How can a small, water-soluble protein grip a surface that offers little charge to pair with? This site on 3-demethoxyubiquinol 3-hydroxylase from Alphaproteobacteria is largely nonpolar, built from aliphatic and aromatic side chains on helices, together with a few loop residues. Burying such groups away from water is generally favorable, but greasy surfaces can meet in many ways, and a binder has to settle into one.

Target sequence: MHKKERNQKRNTHAMIRVDHAGESGAVQIYKGQLAVLGCSPLGDTLREMLAHEEDHLRKFDDLIRQRRVRPTFFSPLWHVGAYAVGALTAFMGEKVALACTVAVEEVIDEHYEEQKNALMQDNQDNQTAGELLQTIVHCQAEEVLHKNMALSLGAEQAVGYRALTTVIKGVSKTAIWLSKRF

Starting binder, a helical miniprotein of 94 residues: SEQARRMAEAKRGALRELNRKFREFAEQAEEFADDNPDDEAAQEFLRFLKRFQREFARMVDEYDREFERRAGRYDDDDNEMFMRLFRRFLRRFA

Predicted structure:
Amino acid sequence: MHKKERNQKRNTHAMIRVDHAGESGAVQIYKGQLAVLGCSPLGDTLREMLAHEEDHLRKFDDLIRQRRVRPTFFSPLWHVGAYAVGALTAFMGEKVALACTVAVEEVIDEHYEEQKNALMQDNQDNQTAGELLQTIVHCQAEEVLHKNMALSLGAEQAVGYRALTTVIKGVSKTAIWLSKRF
Amino acid sequence: SEQARRMAEAKRGALRELNRKFREFAEQAEEFADDNPDDEAAQEFLRFLKRFQREFARMVDEYDREFERRAGRYDDDDNEMFMRLFRRFLRRFA
Repeated sequence: MHKKERNQKRNTHAMIRVDHAGESGAVQIYKGQLAVLGCSPLGDTLREMLAHEEDHLRKFDDLIRQRRVRPTFFSPLWHVGAYAVGALTAFMGEKVALACTVAVEEVIDEHYEEQKNALMQDNQDNQTAGELLQTIVHCQAEEVLHKNMALSLGAEQAVGYRALTTVIKGVSKTAIWLSKRF
Repeated sequence: SEQARRMAEAKRGALRELNRKFREFAEQAEEFADDNPDDEAAQEFLRFLKRFQREFARMVDEYDREFERRAGRYDDDDNEMFMRLFRRFLRRFA
């Protein structure tokens, strides 16, 4: 295997691991929100979003297994932190929970867009990169739908919307950055 | 109202579940720190986490007491009560 091909494979595998960690975090965020809001009018909407994120997580699990990607280490801190963000924002109110969803989905959307651009630039002969690109396109489309639904349900009406979304985006981007190094 | 009661009970349950998760994580962190007594960063993190967990548990107890004091009165100011207790928790922790 040529040095260039090995580096591209390593980068693709790192993308898969980061995406798997990100989808795992999203699952925990929705689980936390449902613990507080499951019996509310939003409950069915949140359960549907959770089911989509669990499907995304399964897709990346399949990529890891089929392509022999080194599994991501899931720290208990990662899972507790994501669950806590979901539950605590839901505690602050339905609009705050929806604002959390918007912020997180926007970060994931940007993250997937960056990965798509990188995959399109570098290599078209890598079967794993091709399958990853198809998976990212599908997952990103659903993340955008989740964002738009949260907006339509009034996420921007949350008190302190801009400050809240800025903080959550900062935390989410930091978590993604750490998962790239970890 | 029935919906308000169910929401208050769900919030109480969620807060207890968070407290349990933080306690379990603190136990795991303690095991790591015990296995690495010379790791200064691990020891500092354990101290931080134990302080966080103690103050969070205190907030959960305060929430439970307020919930019981209001016995059967589930109203819209529950979010304001939580935010007041949460701000107090942050001040103590800081």

All structures and outcomes here are computed, and none is measured. Each candidate makes one replacement in the binder and is compared with the parent sequence, meaning the best design up to that point.

What does Lys11→Leu, in the binder's first helix, do?

Result: Predicted binding is greatly reduced, and lysine stays. Lys11 lies against the target's Val36 and Phe91, whereas the leucine candidate cannot be placed reliably on the target. Leucine might seem a natural match for those nonpolar neighbors, but lysine also offers a stretch of hydrocarbon, and its reach, flexibility or charged tip may matter here.

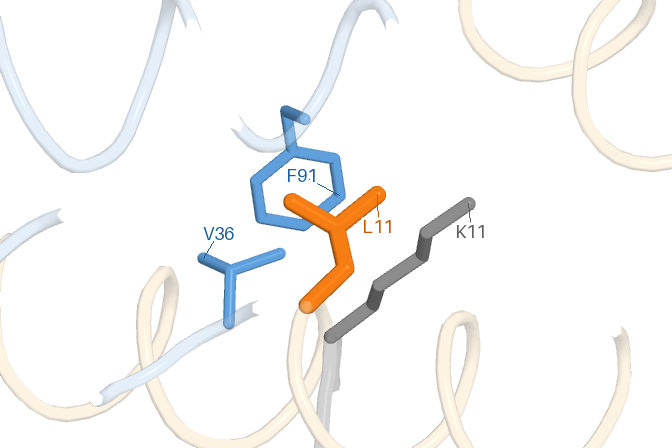
Lys11→Leu is overlaid on the parent's pose near target Val36 and Phe91, with the old side chain gray, the new one orange and target residues blue. Dashes in these pictures mark polar contacts in a single prediction; the text follows the consensus of the predictions, so the two can differ.

How does Phe82→Tyr, in the third helix, fare?

Result: The candidate scores far below the parent sequence and is dropped. Phe82 meets the ring of the target's Phe91, but with tyrosine no dependable binding arrangement emerges. The only addition is a hydroxyl, which may be costly to bury among nonpolar groups.

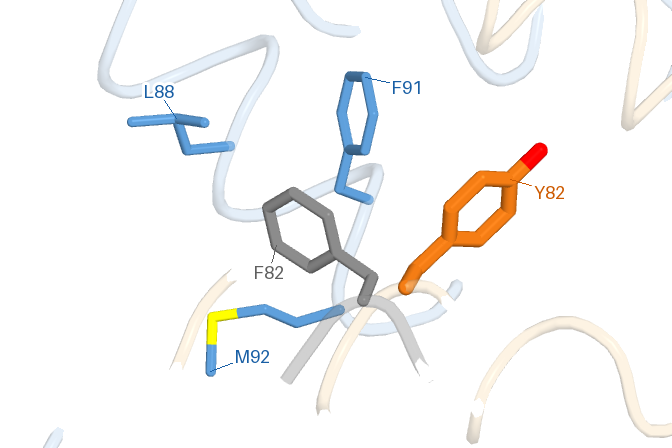
Phe82→Tyr is shown with target Leu88, Phe91 and Met92.

What about Phe82→Lys at the same position?

Result: Predicted affinity decreases, so phenylalanine remains. The ring that touches target Phe91 gives way to a flexible, charged chain, and the binder's placement becomes uncertain. A charge is probably a poor match for this oily patch.

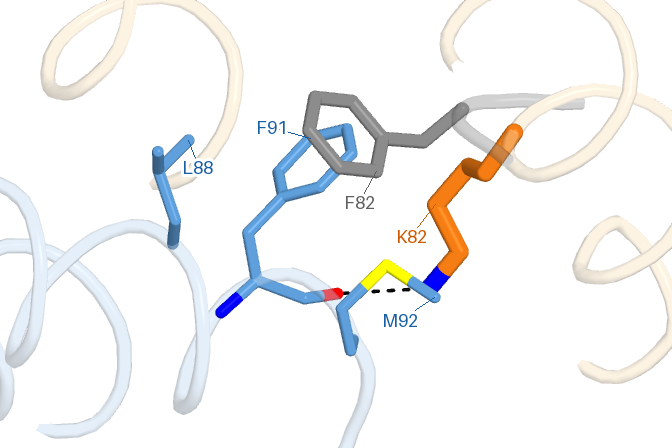
Phe82→Lys appears beside target Leu88, Phe91 and Met92.

What follows from Phe86→Val, one turn further along the third helix?

Result: The calculation disfavors it, and it is set aside. Phe86 only grazes the target's Leu88 and Met92, and valine keeps no consistent contact at all. Elsewhere, binder Met7 loses its contact with target Cys39. A large side chain at the margin may therefore help to seat the whole binder.

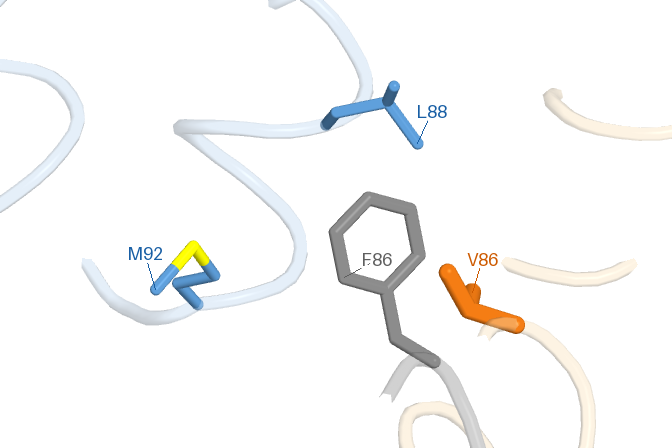
Phe86→Val is drawn with target Leu88 and Met92.

How does Tyr63→Leu, in the second helix, compare with the parent sequence?

Result: The predicted effect is negative, and tyrosine is retained. Both side chains rest against the target's Phe91, so the contacts alone do not explain the difference.

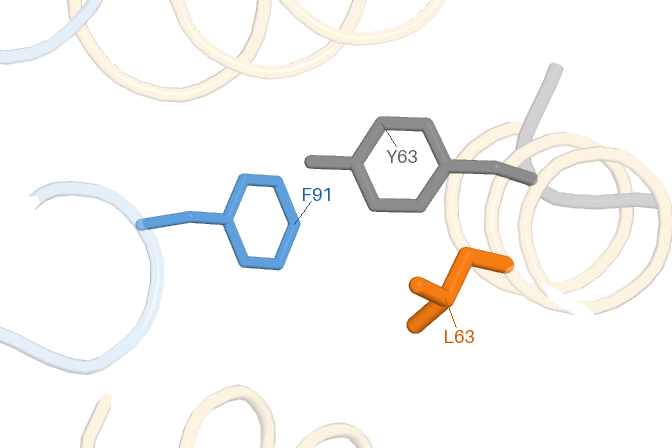
Tyr63→Leu is shown next to target Phe91.

What happens with Lys21→Pro in the first helix?

Result: Predicted affinity decreases sharply, and the candidate is discarded. Lys21 runs alongside the target's Val80 and Tyr83, while the proline version finds no well-defined position on the target. Losing the lysine side chain may be enough to cause this. Proline also lacks the backbone NH needed for helical hydrogen bonding, which could add to the cost.

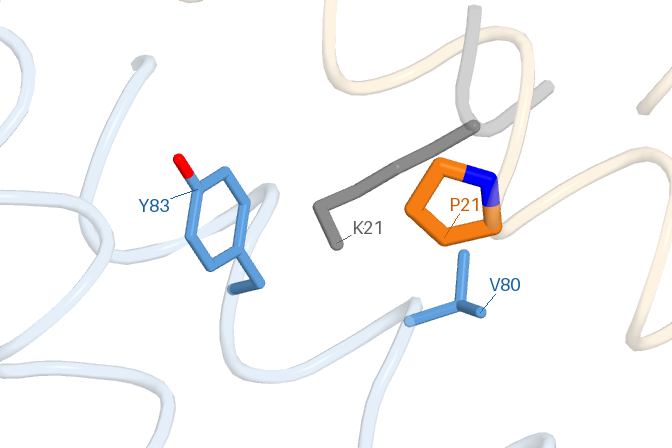
Lys21→Pro appears with target Val80 and Tyr83.

And what does Lys21→Ile do there?

Result: It is strongly disfavored by the calculation, so Lys21 stays. The modelled complex again becomes unreliable, leaving no assurance that isoleucine reaches target Val80 or Tyr83. Both replacements are shorter than lysine, uncharged and less suited to a helix, and any of these differences could be responsible.

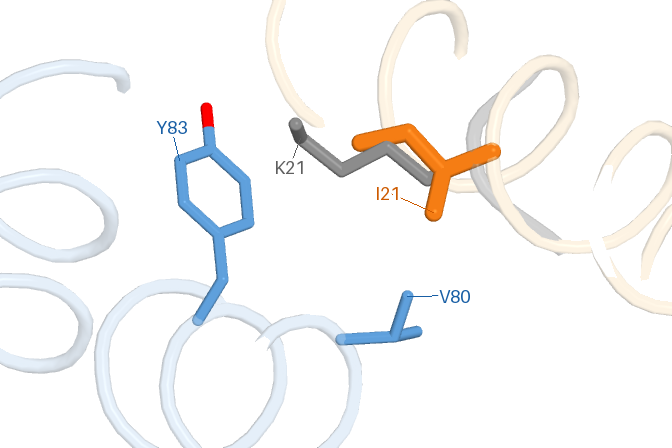
Lys21→Ile is overlaid on the parent's pose beside target Val80 and Tyr83.

What is the effect of Phe45→Leu in the second helix?

Result: Predicted binding is essentially unchanged, and the parent sequence stands. Neither side chain makes lasting contact with the target, which probably explains why exchanging one nonpolar group for another matters little.

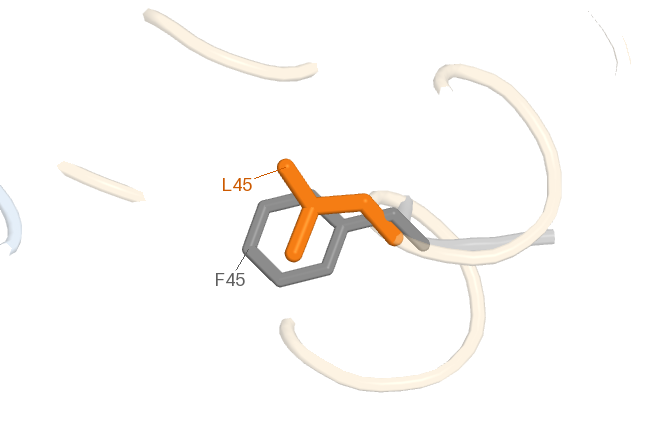
Phe45→Leu is shown with no target residue close enough to draw.

How does Ala10→Gln, in the first helix, fare?

Result: Predicted binding is improved, and this candidate becomes the parent sequence. Alanine only brushes the target's Ala35, Val36 and Cys39. Glutamine fits against those residues and Gly38, and forms hydrogen bonds to the backbone of target Leu34, Ala35 and Cys39. Binder Phe22 also gains a contact with target Ala84.

Here a target helix gives way to a loop, and such junctions often leave backbone groups without helical partners. Glutamine's amide can both donate and accept hydrogen bonds, so it plausibly supplies a directional anchor that a methyl group cannot.

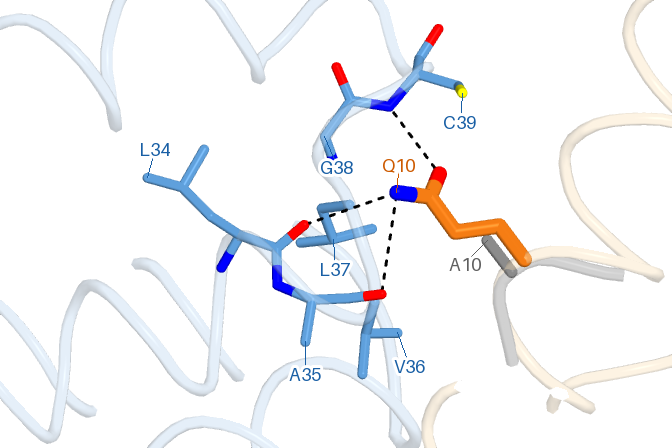
Ala10→Gln is drawn with the target stretch from Leu34 to Cys39.

With Gln10 in place, what does Met7→Phe do one turn earlier in the helix?

Result: The candidate scores below the parent sequence, so methionine is kept. Met7 lies against Cys39 and Ser40 in the target loop. Phenylalanine keeps Ser40 but trades Cys39 for Leu37, suggesting that a flexible chain follows this loop better than a rigid ring does.

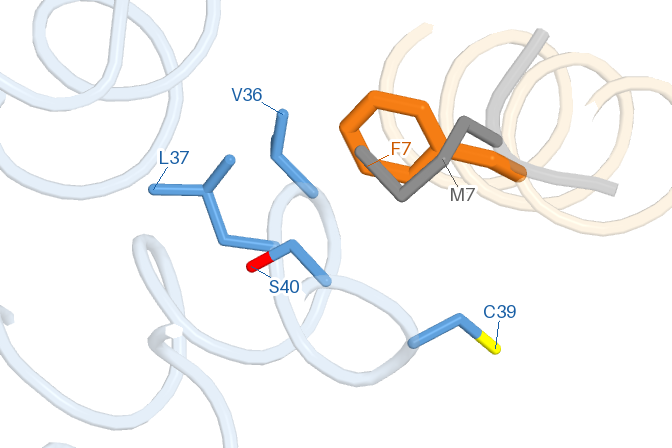
Met7→Phe appears with target Val36, Leu37, Cys39 and Ser40.

What comes of Phe25→Tyr, further along the first helix?

Result: Predicted binding is reduced, and the replacement is not adopted. Either ring touches the target's Pro76 and Leu77, but in the tyrosine candidate binder Phe86 loses contact with target Met92. Accommodating the hydroxyl may shift the binder enough to loosen another part of the interface.

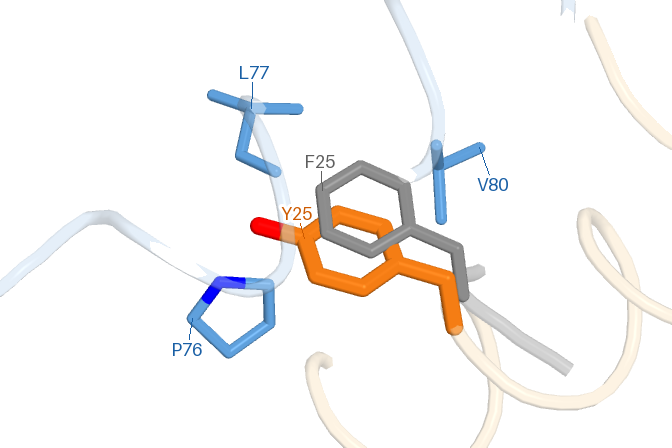
Phe25→Tyr is shown beside target Pro76, Leu77 and Val80.

How does the third helix respond to Phe82→Leu?

Result: The predicted effect is strongly negative, and Phe82 stays. In the current parent sequence its ring contacts the target's Phe91 and Met92, whereas the leucine candidate has no trustworthy docking position. Taken with tyrosine and lysine, this suggests that the position needs the size and flat shape of phenylalanine as well as its nonpolar character.

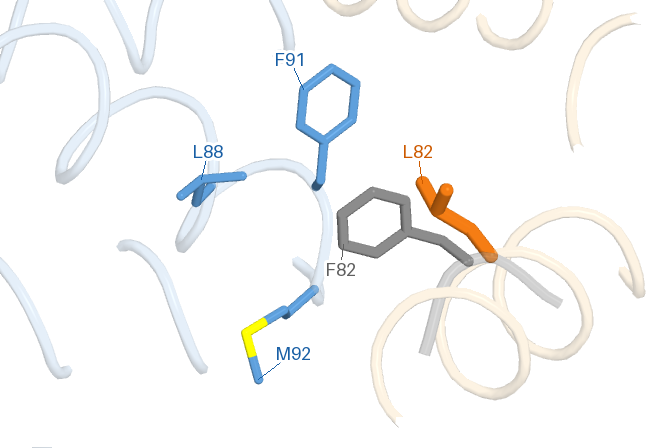
Phe82→Leu is drawn with target Leu88, Phe91 and Met92.

What does Leu15→Met, in the first helix, do?

Result: Predicted affinity increases greatly, and Met15 joins Gln10 in the parent sequence. Leucine and methionine both touch the target's Phe91, and the new contacts arise elsewhere. Binder Ala14 now reaches target Phe91, binder Asn79 meets target Met92, and binder Phe82 adds target Leu88. A reasonable inference is that unbranched methionine adapts to the Phe91 ring and lets the first and third helices settle more closely around it.

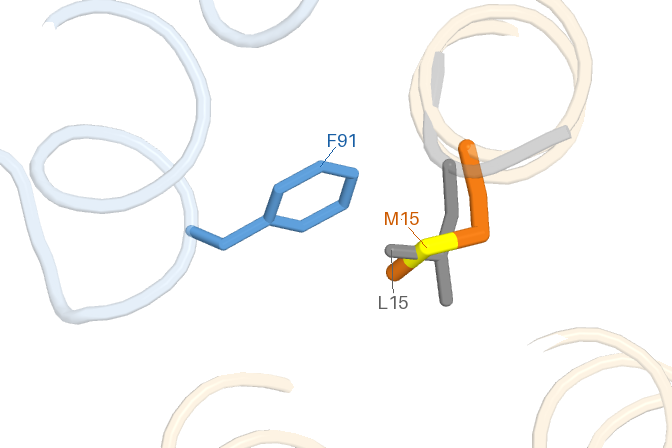
Leu15→Met is shown next to target Phe91.

What happens when Lys50→Glu reverses a charge in the second helix?

Result: The candidate scores about level with the parent sequence and is not carried forward. Neither residue engages the target consistently, so the sign of this charge seems to matter little to the interface.

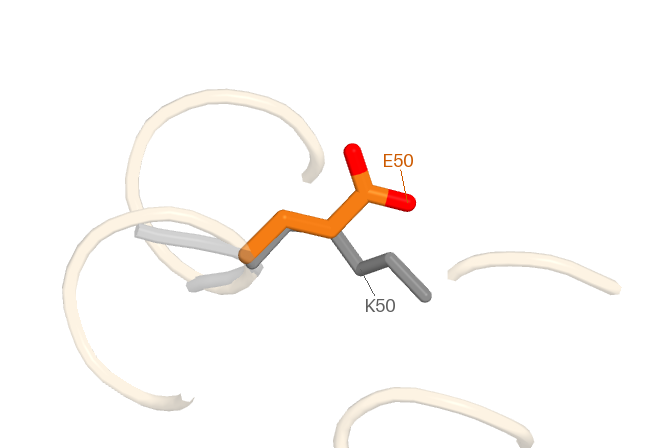
Lys50→Glu appears with no target residue near enough to draw.

How does Glu17→His, in the first helix, compare?

Result: Predicted affinity is about the same, and glutamate remains. Glu17 skims the target's Tyr83, while histidine sits more fully against it. Binder Phe56 also gains contact with target Leu88, and binder Asn79 forms a hydrogen bond to the backbone of target Phe91. Why these additions bring no clear benefit is not evident, a reminder that extra contacts need not improve a design.

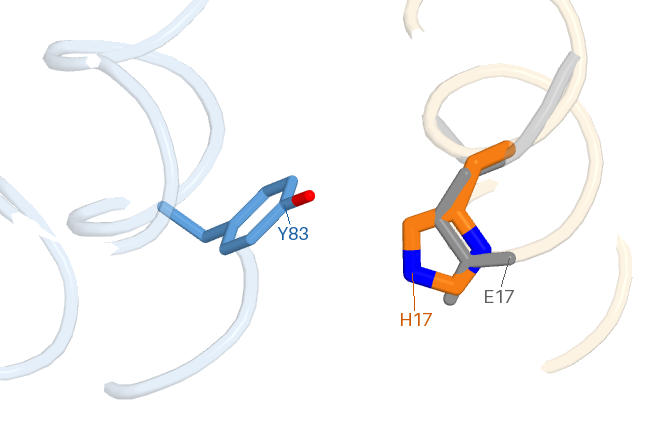
Glu17→His is drawn beside target Tyr83.

What is the effect of Leu46→Ala in the second helix?

Result: The predicted effect is roughly neutral, and the parent sequence is kept. Neither leucine nor alanine holds a contact with the target, which is consistent with the position tolerating a smaller side chain.

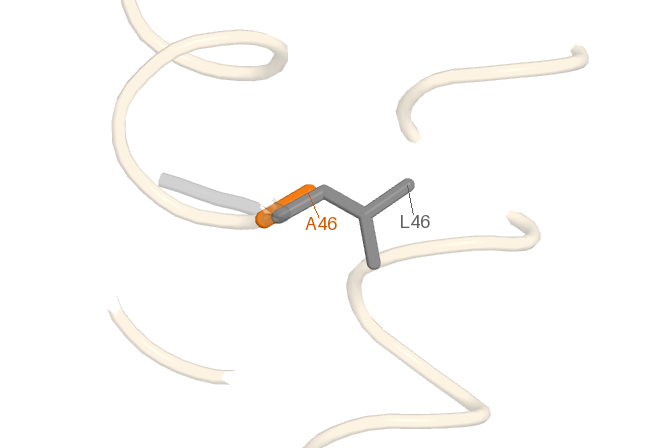
Leu46→Ala is shown without target residues, as none lies close enough.

The best design overall carries Ala10→Gln and Leu15→Met. It scores far above the starting binder, and its interface is predicted with confidence.

Final sequence: SEQARRMAEQKRGAMRELNRKFREFAEQAEEFADDNPDDEAAQEFLRFLKRFQREFARMVDEYDREFERRAGRYDDDDNEMFMRLFRRFLRRFA

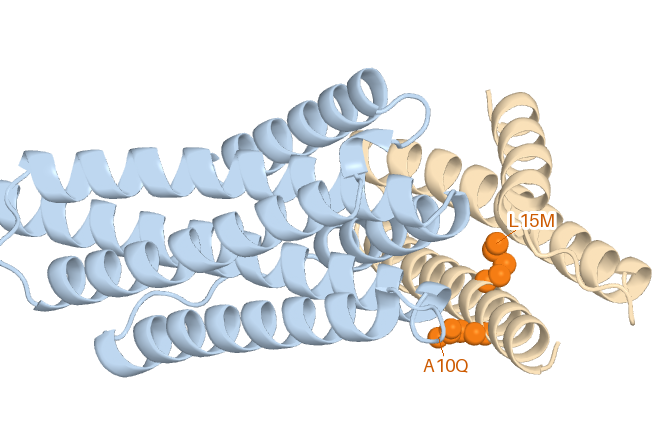
The whole final complex shows the target in pale blue and the binder in pale orange, with the side chains from Ala10→Gln and Leu15→Met as orange spheres.

For this target, the predictions favor a polar anchor alongside closely fitted nonpolar contacts. The anchor is glutamine at binder position 10, hydrogen bonding to the backbone of target Leu34, Ala35, Gly38 and Cys39, with binder Gln3 and a flexible Met7 engaging the same loop. Around the target's Leu88, Phe91 and Met92, the favored binder has methionine at 15, phenylalanine at 82 and 86, and tyrosine retained at 63. Along the first helix, nonpolar Leu18, Phe22 and Phe25 cover the target surface from Leu88 to Pro76, while the long chains of Lys11 and Lys21 lie against target Phe91 and Tyr83, respectively.

The predictions argue against exchanging those lysines for the shorter nonpolar residues tried, adding a hydroxyl to binder Phe25 or Phe82, putting a rigid ring at position 7, or giving up the aromatic rings at 63, 82 and 86. The replacements at binder positions 17, 45, 46 and 50 are tolerated but offer no predicted gain.